The target is a bacterial HTH arsR-type domain-containing protein.

Target sequence: MLDHIYDISYIYRMIIDTGTFFSAFANEIRLRVLTLLQSQGELCVCELIHALALSQPMISRHLALLRADGLVETRRAGQWMYYRLHPEMPAWASEVLMITVEANKQHQPFCNDIQVLASMPNRPDSACCA

Starting minibinder: RRRERFEKIIEEYEDEELEIDEELYEELYEIFERKADEYGEEAVVEQGSPGLQDLPFEINEAILRHRRR

Co-folded model of the target and the binder:
Amino acid sequence: MLDHIYDISYIYRMIIDTGTFFSAFANEIRLRVLTLLQSQGELCVCELIHALALSQPMISRHLALLRADGLVETRRAGQWMYYRLHPEMPAWASEVLMITVEANKQHQPFCNDIQVLASMPNRPDSACCA
Amino acid sequence: RRRERFEKIIEEYEDEELEIDEELYEELYEIFERKADEYGEEAVVEQGSPGLQDLPFEINEAILRHRRR
């Protein structure tokens, strides 16, 4: 294991409080965000606004809560913000999310969210939409 | 006039679980002024624009820091 001294991410996997994790799952909006990120990878706030049909302040608040809970991480590109599932999320949490997404991907609201996002005009690859 | 615009913006971030006390208010106003200087006041007032994600991000970060005190 000393041969891995330069990969400290192995040692410092994030600890997420179990109650905090499931409280996020109990919130419909935050669960829909996590589901979209699980299936899509990285999304910008404009994509989340479009998919969920919510205001920017409201989406940004839920994203800030998810970030504070350690479930997502952000990447800033100028005035644009991108989000993805936190790469150091503990295995138990990422497995619970993956099972939940797979079990519900054909059910509302999750299937509609994906469909709405897929039909979004001017959707960026890795840059935020205008 | 600027304060009135700022106050309308932060009303959207208040909810039943959050009250903005004097300390938080001043911190949010400083954030607003920095972004208005950086992007122009009219751009900042258009907070629903996808291109102005920076202000909502900073506001929510400040709110979360304040809650942890």

All structures and binding outcomes here are computed predictions, and none has been measured.

## Round 1: Asp15 and Leu64

Would asparagine in place of the binder's Asp15, with serine in place of Leu64, make it better? Probably not; predicted binding is worse.

Asp15 forms a salt bridge with target Arg61, and Leu64 rests against target Ala64. The variant cannot be placed reliably, so the missing charge, the smaller nonpolar surface or both could be responsible. The starting design remains the incumbent, the best so far.

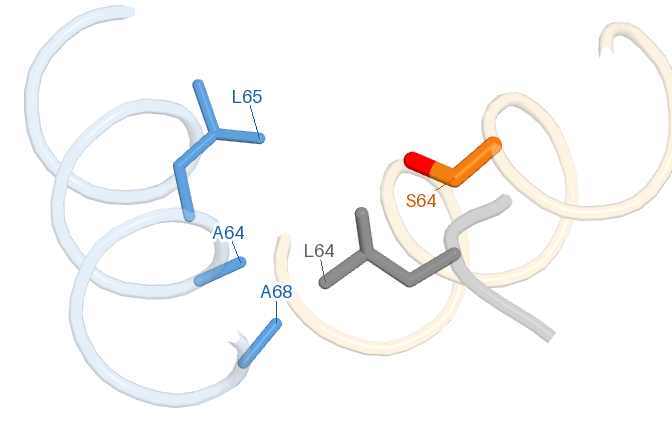
Serine (orange) in place of binder Leu64 (gray), with target Ala64, Leu65 and Ala68 in blue. In every panel, a dashed line is a polar contact in that particular model; a bond that most other predictions lack is treated as absent in the text.

## Round 2: Glu61 and Arg68

With alanine in place of Glu61 and isoleucine in place of Arg68, how well does the binder bind? Less well than the incumbent, the prediction says.

Glu61 pairs with target Arg67, while Arg68 only grazes target Ala68. Alanine cannot form that salt bridge, which is a plausible cost, but the substitutions come together and the new binding geometry is uncertain.

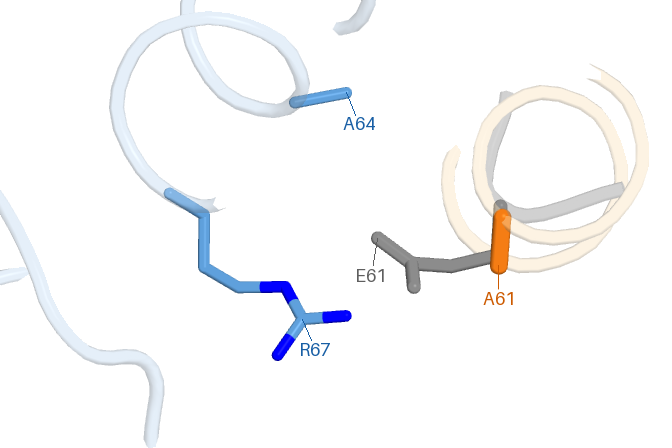
Alanine in place of Glu61, overlaid on the earlier pose beside target Ala64 and Arg67.

## Round 3: Glu12

True or false: arginine in place of Glu12 weakens binding? False; predicted binding barely shifts, and the incumbent stays.

Either side chain, projecting from the binder's first helix, lies against target Pro57. Reversing the charge does little, suggesting that charge matters little beside this nonpolar ring.

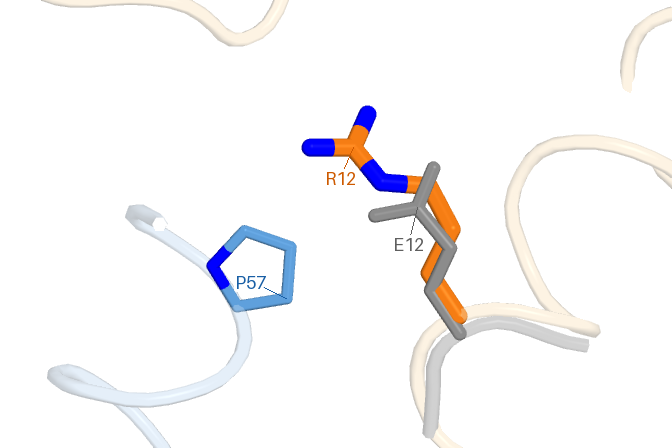
Arginine in place of Glu12, beside target Pro57.

## Round 4: Asp54 and Phe57

How do glutamate in place of Asp54 and valine in place of Phe57 alter the interaction? They are predicted to diminish it.

Both sit in the binder's fourth helix. Asp54 makes a salt bridge to target Arg76 and a backbone hydrogen bond with target Gln79, while Phe57 covers target Arg67, Thr74 and Met81. A longer acid might misplace the charge, and valine might fall short, but no dependable structure emerges to settle this.

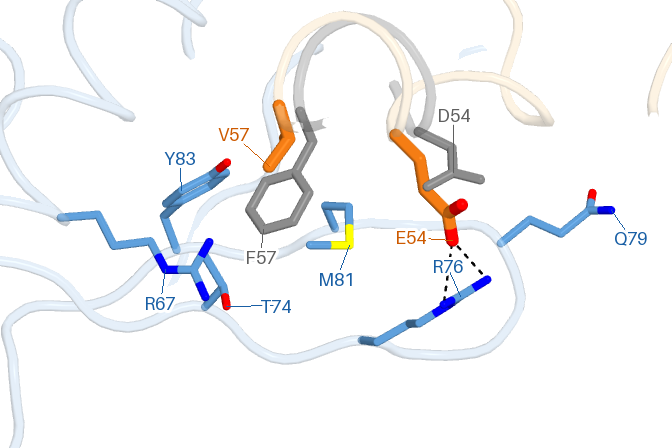
Valine in place of Phe57 and glutamate in place of Asp54, near target Arg67, Thr74, Arg76, Gln79 and Met81.

## Round 5: Glu12

Would aspartate in place of Glu12 make the binder better? Probably, yes; predicted binding improves, and this design becomes the incumbent.

Aspartate keeps the negative charge on a side chain one carbon shorter. It touches target Pro57 just as glutamate does, so the contacts do not explain the gain.

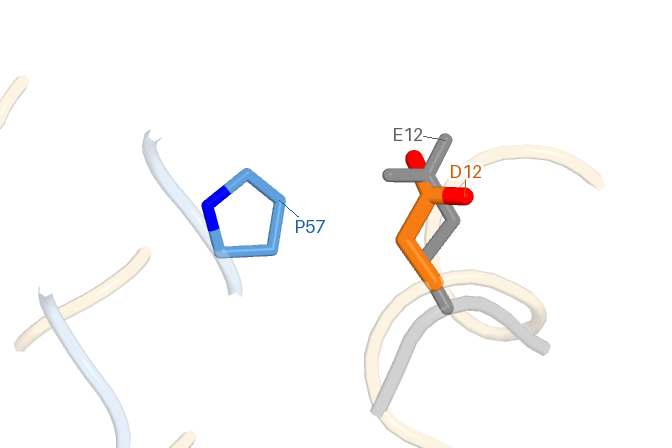
Aspartate in place of Glu12, beside target Pro57.

## Round 6: Ser49 and Gln53

With threonine in place of Ser49 and tyrosine in place of Gln53, how well does the binder bind? It is expected to bind less well.

Ser49, in a loop, merely brushes target Cys46. Gln53 nestles against target Val45, Trp80 and Met81 and hydrogen bonds to the target backbone at Gln79 and Met81. A bulky ring may suit that site poorly, although the variant's placement is unresolved and threonine may contribute.

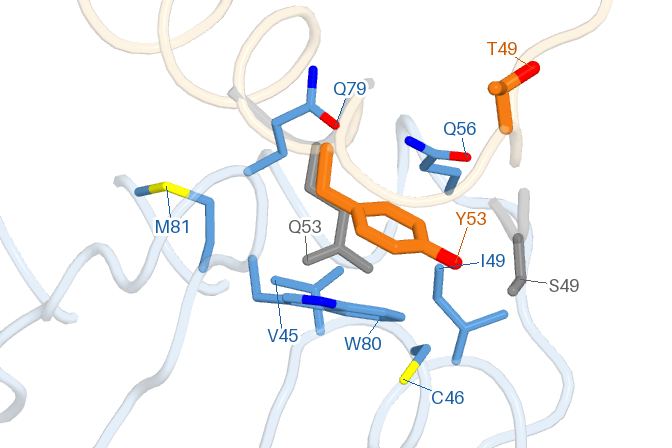
Tyrosine in place of Gln53 and threonine in place of Ser49, near target Val45, Cys46, Gln79, Trp80 and Met81.

## Round 7: Gln53 and Glu61

True or false: lysine in place of Gln53, with serine in place of Glu61, weakens binding? True, and the predicted loss is large.

Lysine lacks the amide that Gln53 offers the target backbone, and serine lacks the charge that pairs Glu61 with target Arg67. Making the binder more positive may also be unwelcome on this arginine-rich surface. Without a trustworthy pose, these remain inferences.

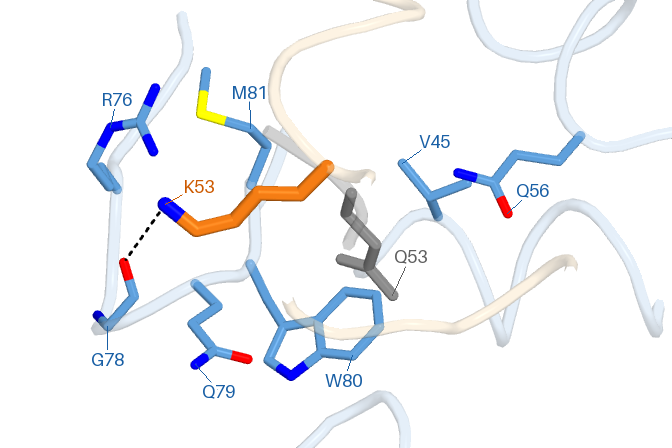
Lysine in place of Gln53, near target Val45, Arg76, Gln79, Trp80 and Met81.

## Round 8: Phe57

What does leucine in place of Phe57 do to the interaction? It sharply diminishes it in the prediction.

The phenyl ring spans target Arg67, Thr74 and Met81. Leucine is also hydrophobic, but it is smaller and not flat, and the variant finds no convincing fit. With its neighbours as they stand, position 57 seems to depend on the ring's reach.

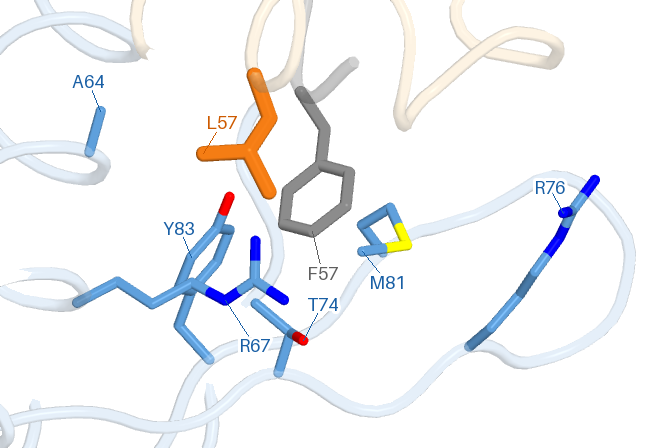
Leucine in place of Phe57, near target Arg67, Thr74, Met81 and Tyr83.

## Round 9: Leu64

Would glutamine in place of Leu64 make the binder better? Probably not; modelled binding is far worse.

In the incumbent, Leu64 meets target Ala64 and Leu65. Where glutamine would sit is unclear, but a polar amide probably pays to shed water against such a nonpolar patch. The earlier loss involving serine here fits that reading.

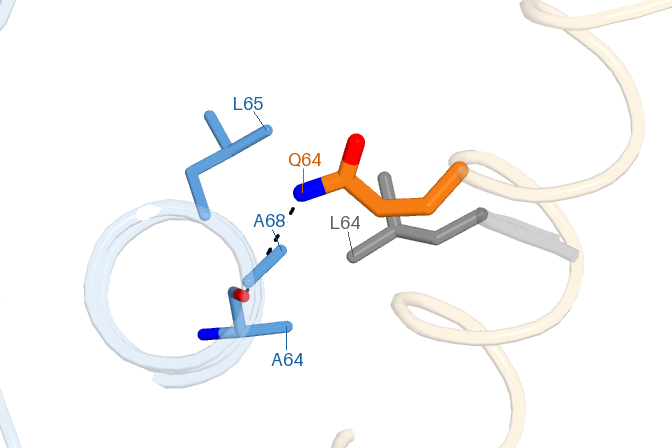
Glutamine in place of Leu64, near target Ala64, Leu65 and Ala68.

## Round 10: Asp12 and Asp54

With tyrosine in place of Asp12 and serine in place of Asp54, how well does the binder bind? Far less well, by prediction.

Tyrosine adds bulk where Asp12 touches target Pro57, and serine cannot reproduce the salt bridge from Asp54 to target Arg76. Either could hurt, and the modelled complex is too uncertain to separate them.

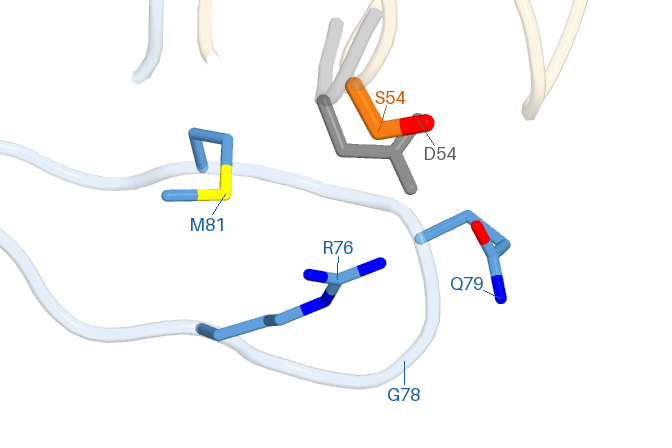
Serine in place of Asp54, near target Arg76, Gly78, Gln79 and Met81.

## Round 11: Pro56 and Phe57

True or false: leucine in place of both Pro56 and Phe57 weakens binding? False; predicted binding is far stronger, and both leucines join Asp12 in the incumbent.

Pro56 touches only target Gln56, whereas Leu56 also reaches target Pro57 and Ser60. Of the ring's former partners, Leu57 keeps only target Met81. The whole binder shifts. Its Tyr13 gains a hydrogen bond to the backbone of target Pro57 and contact with target Arg61, and its Glu17 pairs with target Arg30. Binder Lys35 escapes the like charge of target Arg76, while Asp12 leaves target Pro57 and Leu52 loses a hydrogen bond to target Gln56.

Since Leu57 alone fares so badly in round 8, Leu56 makes the difference, perhaps by adding nonpolar surface and freeing the helix from proline's constraint.

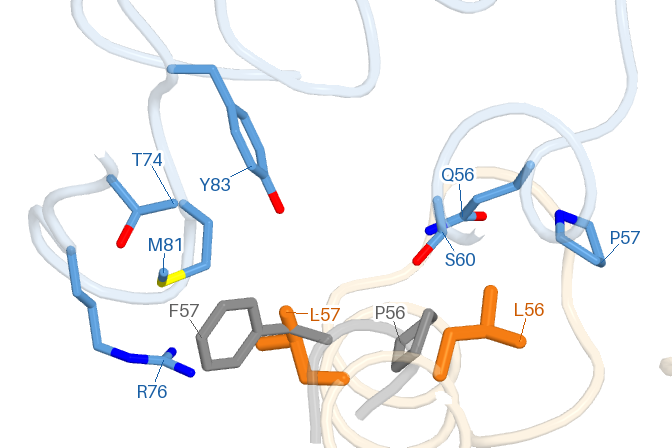
Leucines in place of Pro56 and Phe57, near target Gln56, Pro57, Ser60, Thr74 and Met81.

## Round 12: Tyr13

How does methionine in place of Tyr13 alter the interaction? It is predicted to enhance it, and Met13 is carried forward.

This first-helix position gives up tyrosine's hydrogen bond to the backbone of target Pro57. It still lies against target Pro57 and Arg61 and keeps its backbone hydrogen bond to the latter. Binder Asp12 now touches target Ser55 and Pro57, with a backbone hydrogen bond to that serine. Flexible methionine may let the helix settle more snugly.

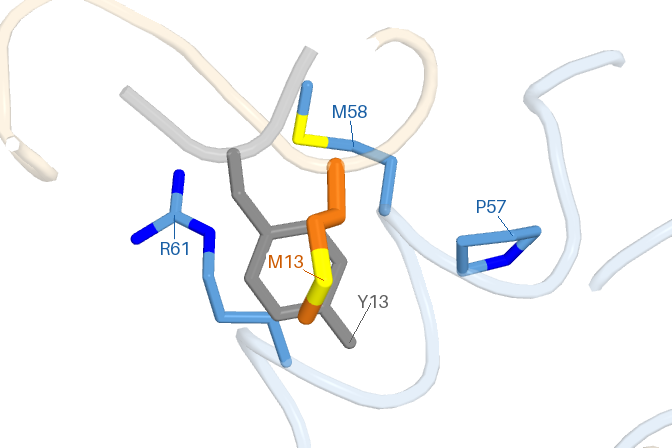
Methionine in place of Tyr13, near target Pro57, Met58 and Arg61.

## Round 13: Gln53

Would serine in place of Gln53 make the binder better? Probably not; computed binding is worse.

Gln53 hydrogen bonds to the backbone of target Gln79 and Met81 and leans on target Trp80 and Met81. Serine trades all this for a hydrogen bond to target Gln56. Together with the tyrosine and lysine variants, this suggests that the site favors both glutamine's length and its amide.

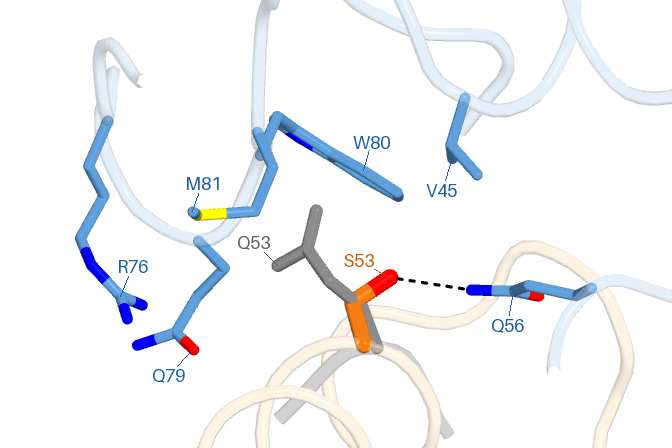
Serine in place of Gln53, near target Gln56, Gln79, Trp80 and Met81.

## Round 14: Arg67

With glutamate in place of the binder's Arg67, how well does it bind? About as well as before, by prediction, so the incumbent stays.

This fourth-helix arginine has no lasting partner on the target, while glutamate forms a salt bridge with target Arg61. However, binder Asp15 loses its own bridge to that residue, Met13 loses its backbone hydrogen bond to it, and Asp12 loses packing against target Ser55. Gain and losses seem to cancel.

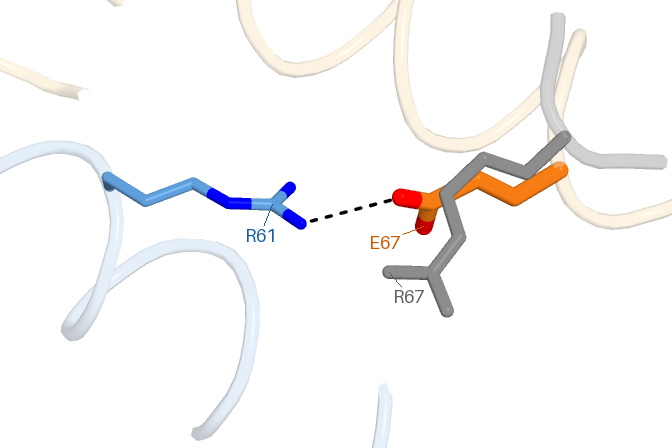
Glutamate in place of binder Arg67, beside target Arg61.

## Round 15: Arg65

True or false: glutamate in place of Arg65 weakens binding? False; modelled binding hardly moves, and the substitution is not kept.

Neither side chain at this fourth-helix position steadily engages the target. Elsewhere, binder Leu64 gains contact with target Ala64 and Glu17 loses a hydrogen bond to target Asn27, apparently with little net effect.

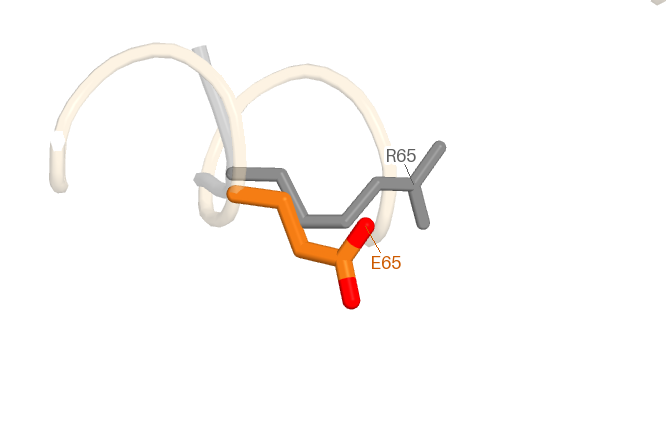
Glutamate in place of Arg65, with no target residue near enough to draw.

## Round 16: Glu41

What does aspartate in place of Glu41 do to the interaction? It leaves the predicted interaction about the same, and the incumbent stands.

Neither acid, on the binder's third helix, makes sustained contact with the target, which may be why length matters little. The hydrogen bond from Glu17 to target Asn27 again disappears without evident cost.

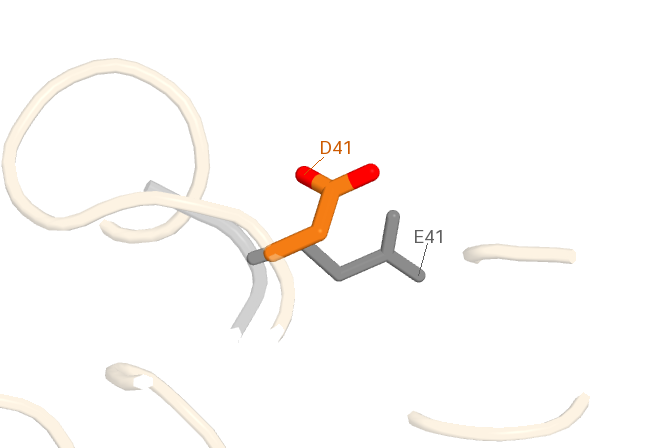
Aspartate in place of Glu41, with no target residue close enough to show.

## Round 17: Glu16

Would proline in place of Glu16 make the binder better? Probably not; predicted binding looks unchanged, and Glu16 stays.

Neither residue holds on to the target, though proline may reshape this loop. Binder Glu14 gains contact with target Met58, and Asn60 a hydrogen bond to target Arg61. In apparent exchange, Met13 and Glu17 lose hydrogen bonds to target Arg61 and Asn27 respectively, and Asp12 loses packing against target Ser55.

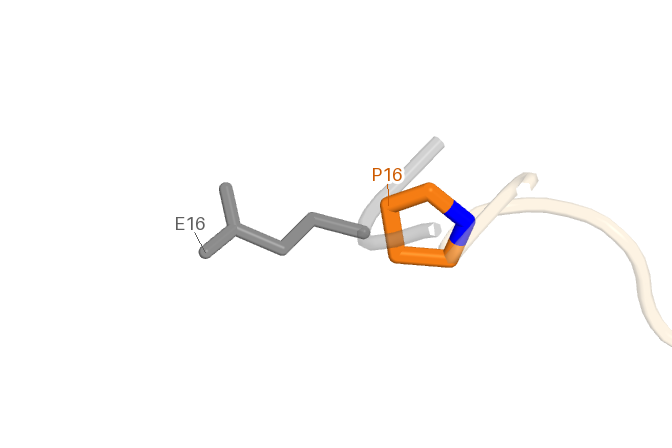
Proline in place of Glu16, with no target residue within drawing range.

## What this target wants

The best design comes from round 12. It carries Asp12, Met13, Leu56 and Leu57, and is predicted to bind far better than the start, with a confidently modelled interface.

Final sequence: RRRERFEKIIEDMEDEELEIDEELYEELYEIFERKADEYGEEAVVEQGSPGLQDLLLEINEAILRHRRR

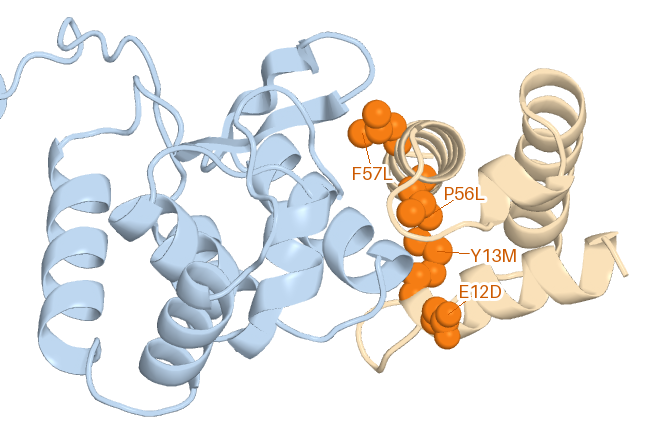
The final complex, with the target pale blue, the binder pale orange and the substituted side chains as orange spheres.

The predictions favor a fourth helix that combines precise polar contacts with nonpolar packing: glutamine at 53 for the backbone of target Gln79 and Met81, aspartate at 54 for target Arg76, and leucine at 64 near target Ala68. Leucine at 56 covers target Gln56, Pro57 and Ser60. Leucine at 57 succeeds alongside it, although phenylalanine is untested in that setting. Binder Asn60, never varied, hydrogen bonds to target Ser60.

In the first helix and the following loop, they favor a short aspartate at 12 and a flexible methionine at 13 around target Pro57, with acids at 15 and 17 facing target Arg61 and Arg30.

They discourage serine, and probably tyrosine or lysine, at 53, polar side chains at 64, and shrinking Phe57 while Pro56 remains. Asp15, Asp54 and Glu61 look worth keeping, though each is changed only in paired substitutions. Little is predicted to come from altering positions away from the interface, or from a new salt bridge that displaces an existing one.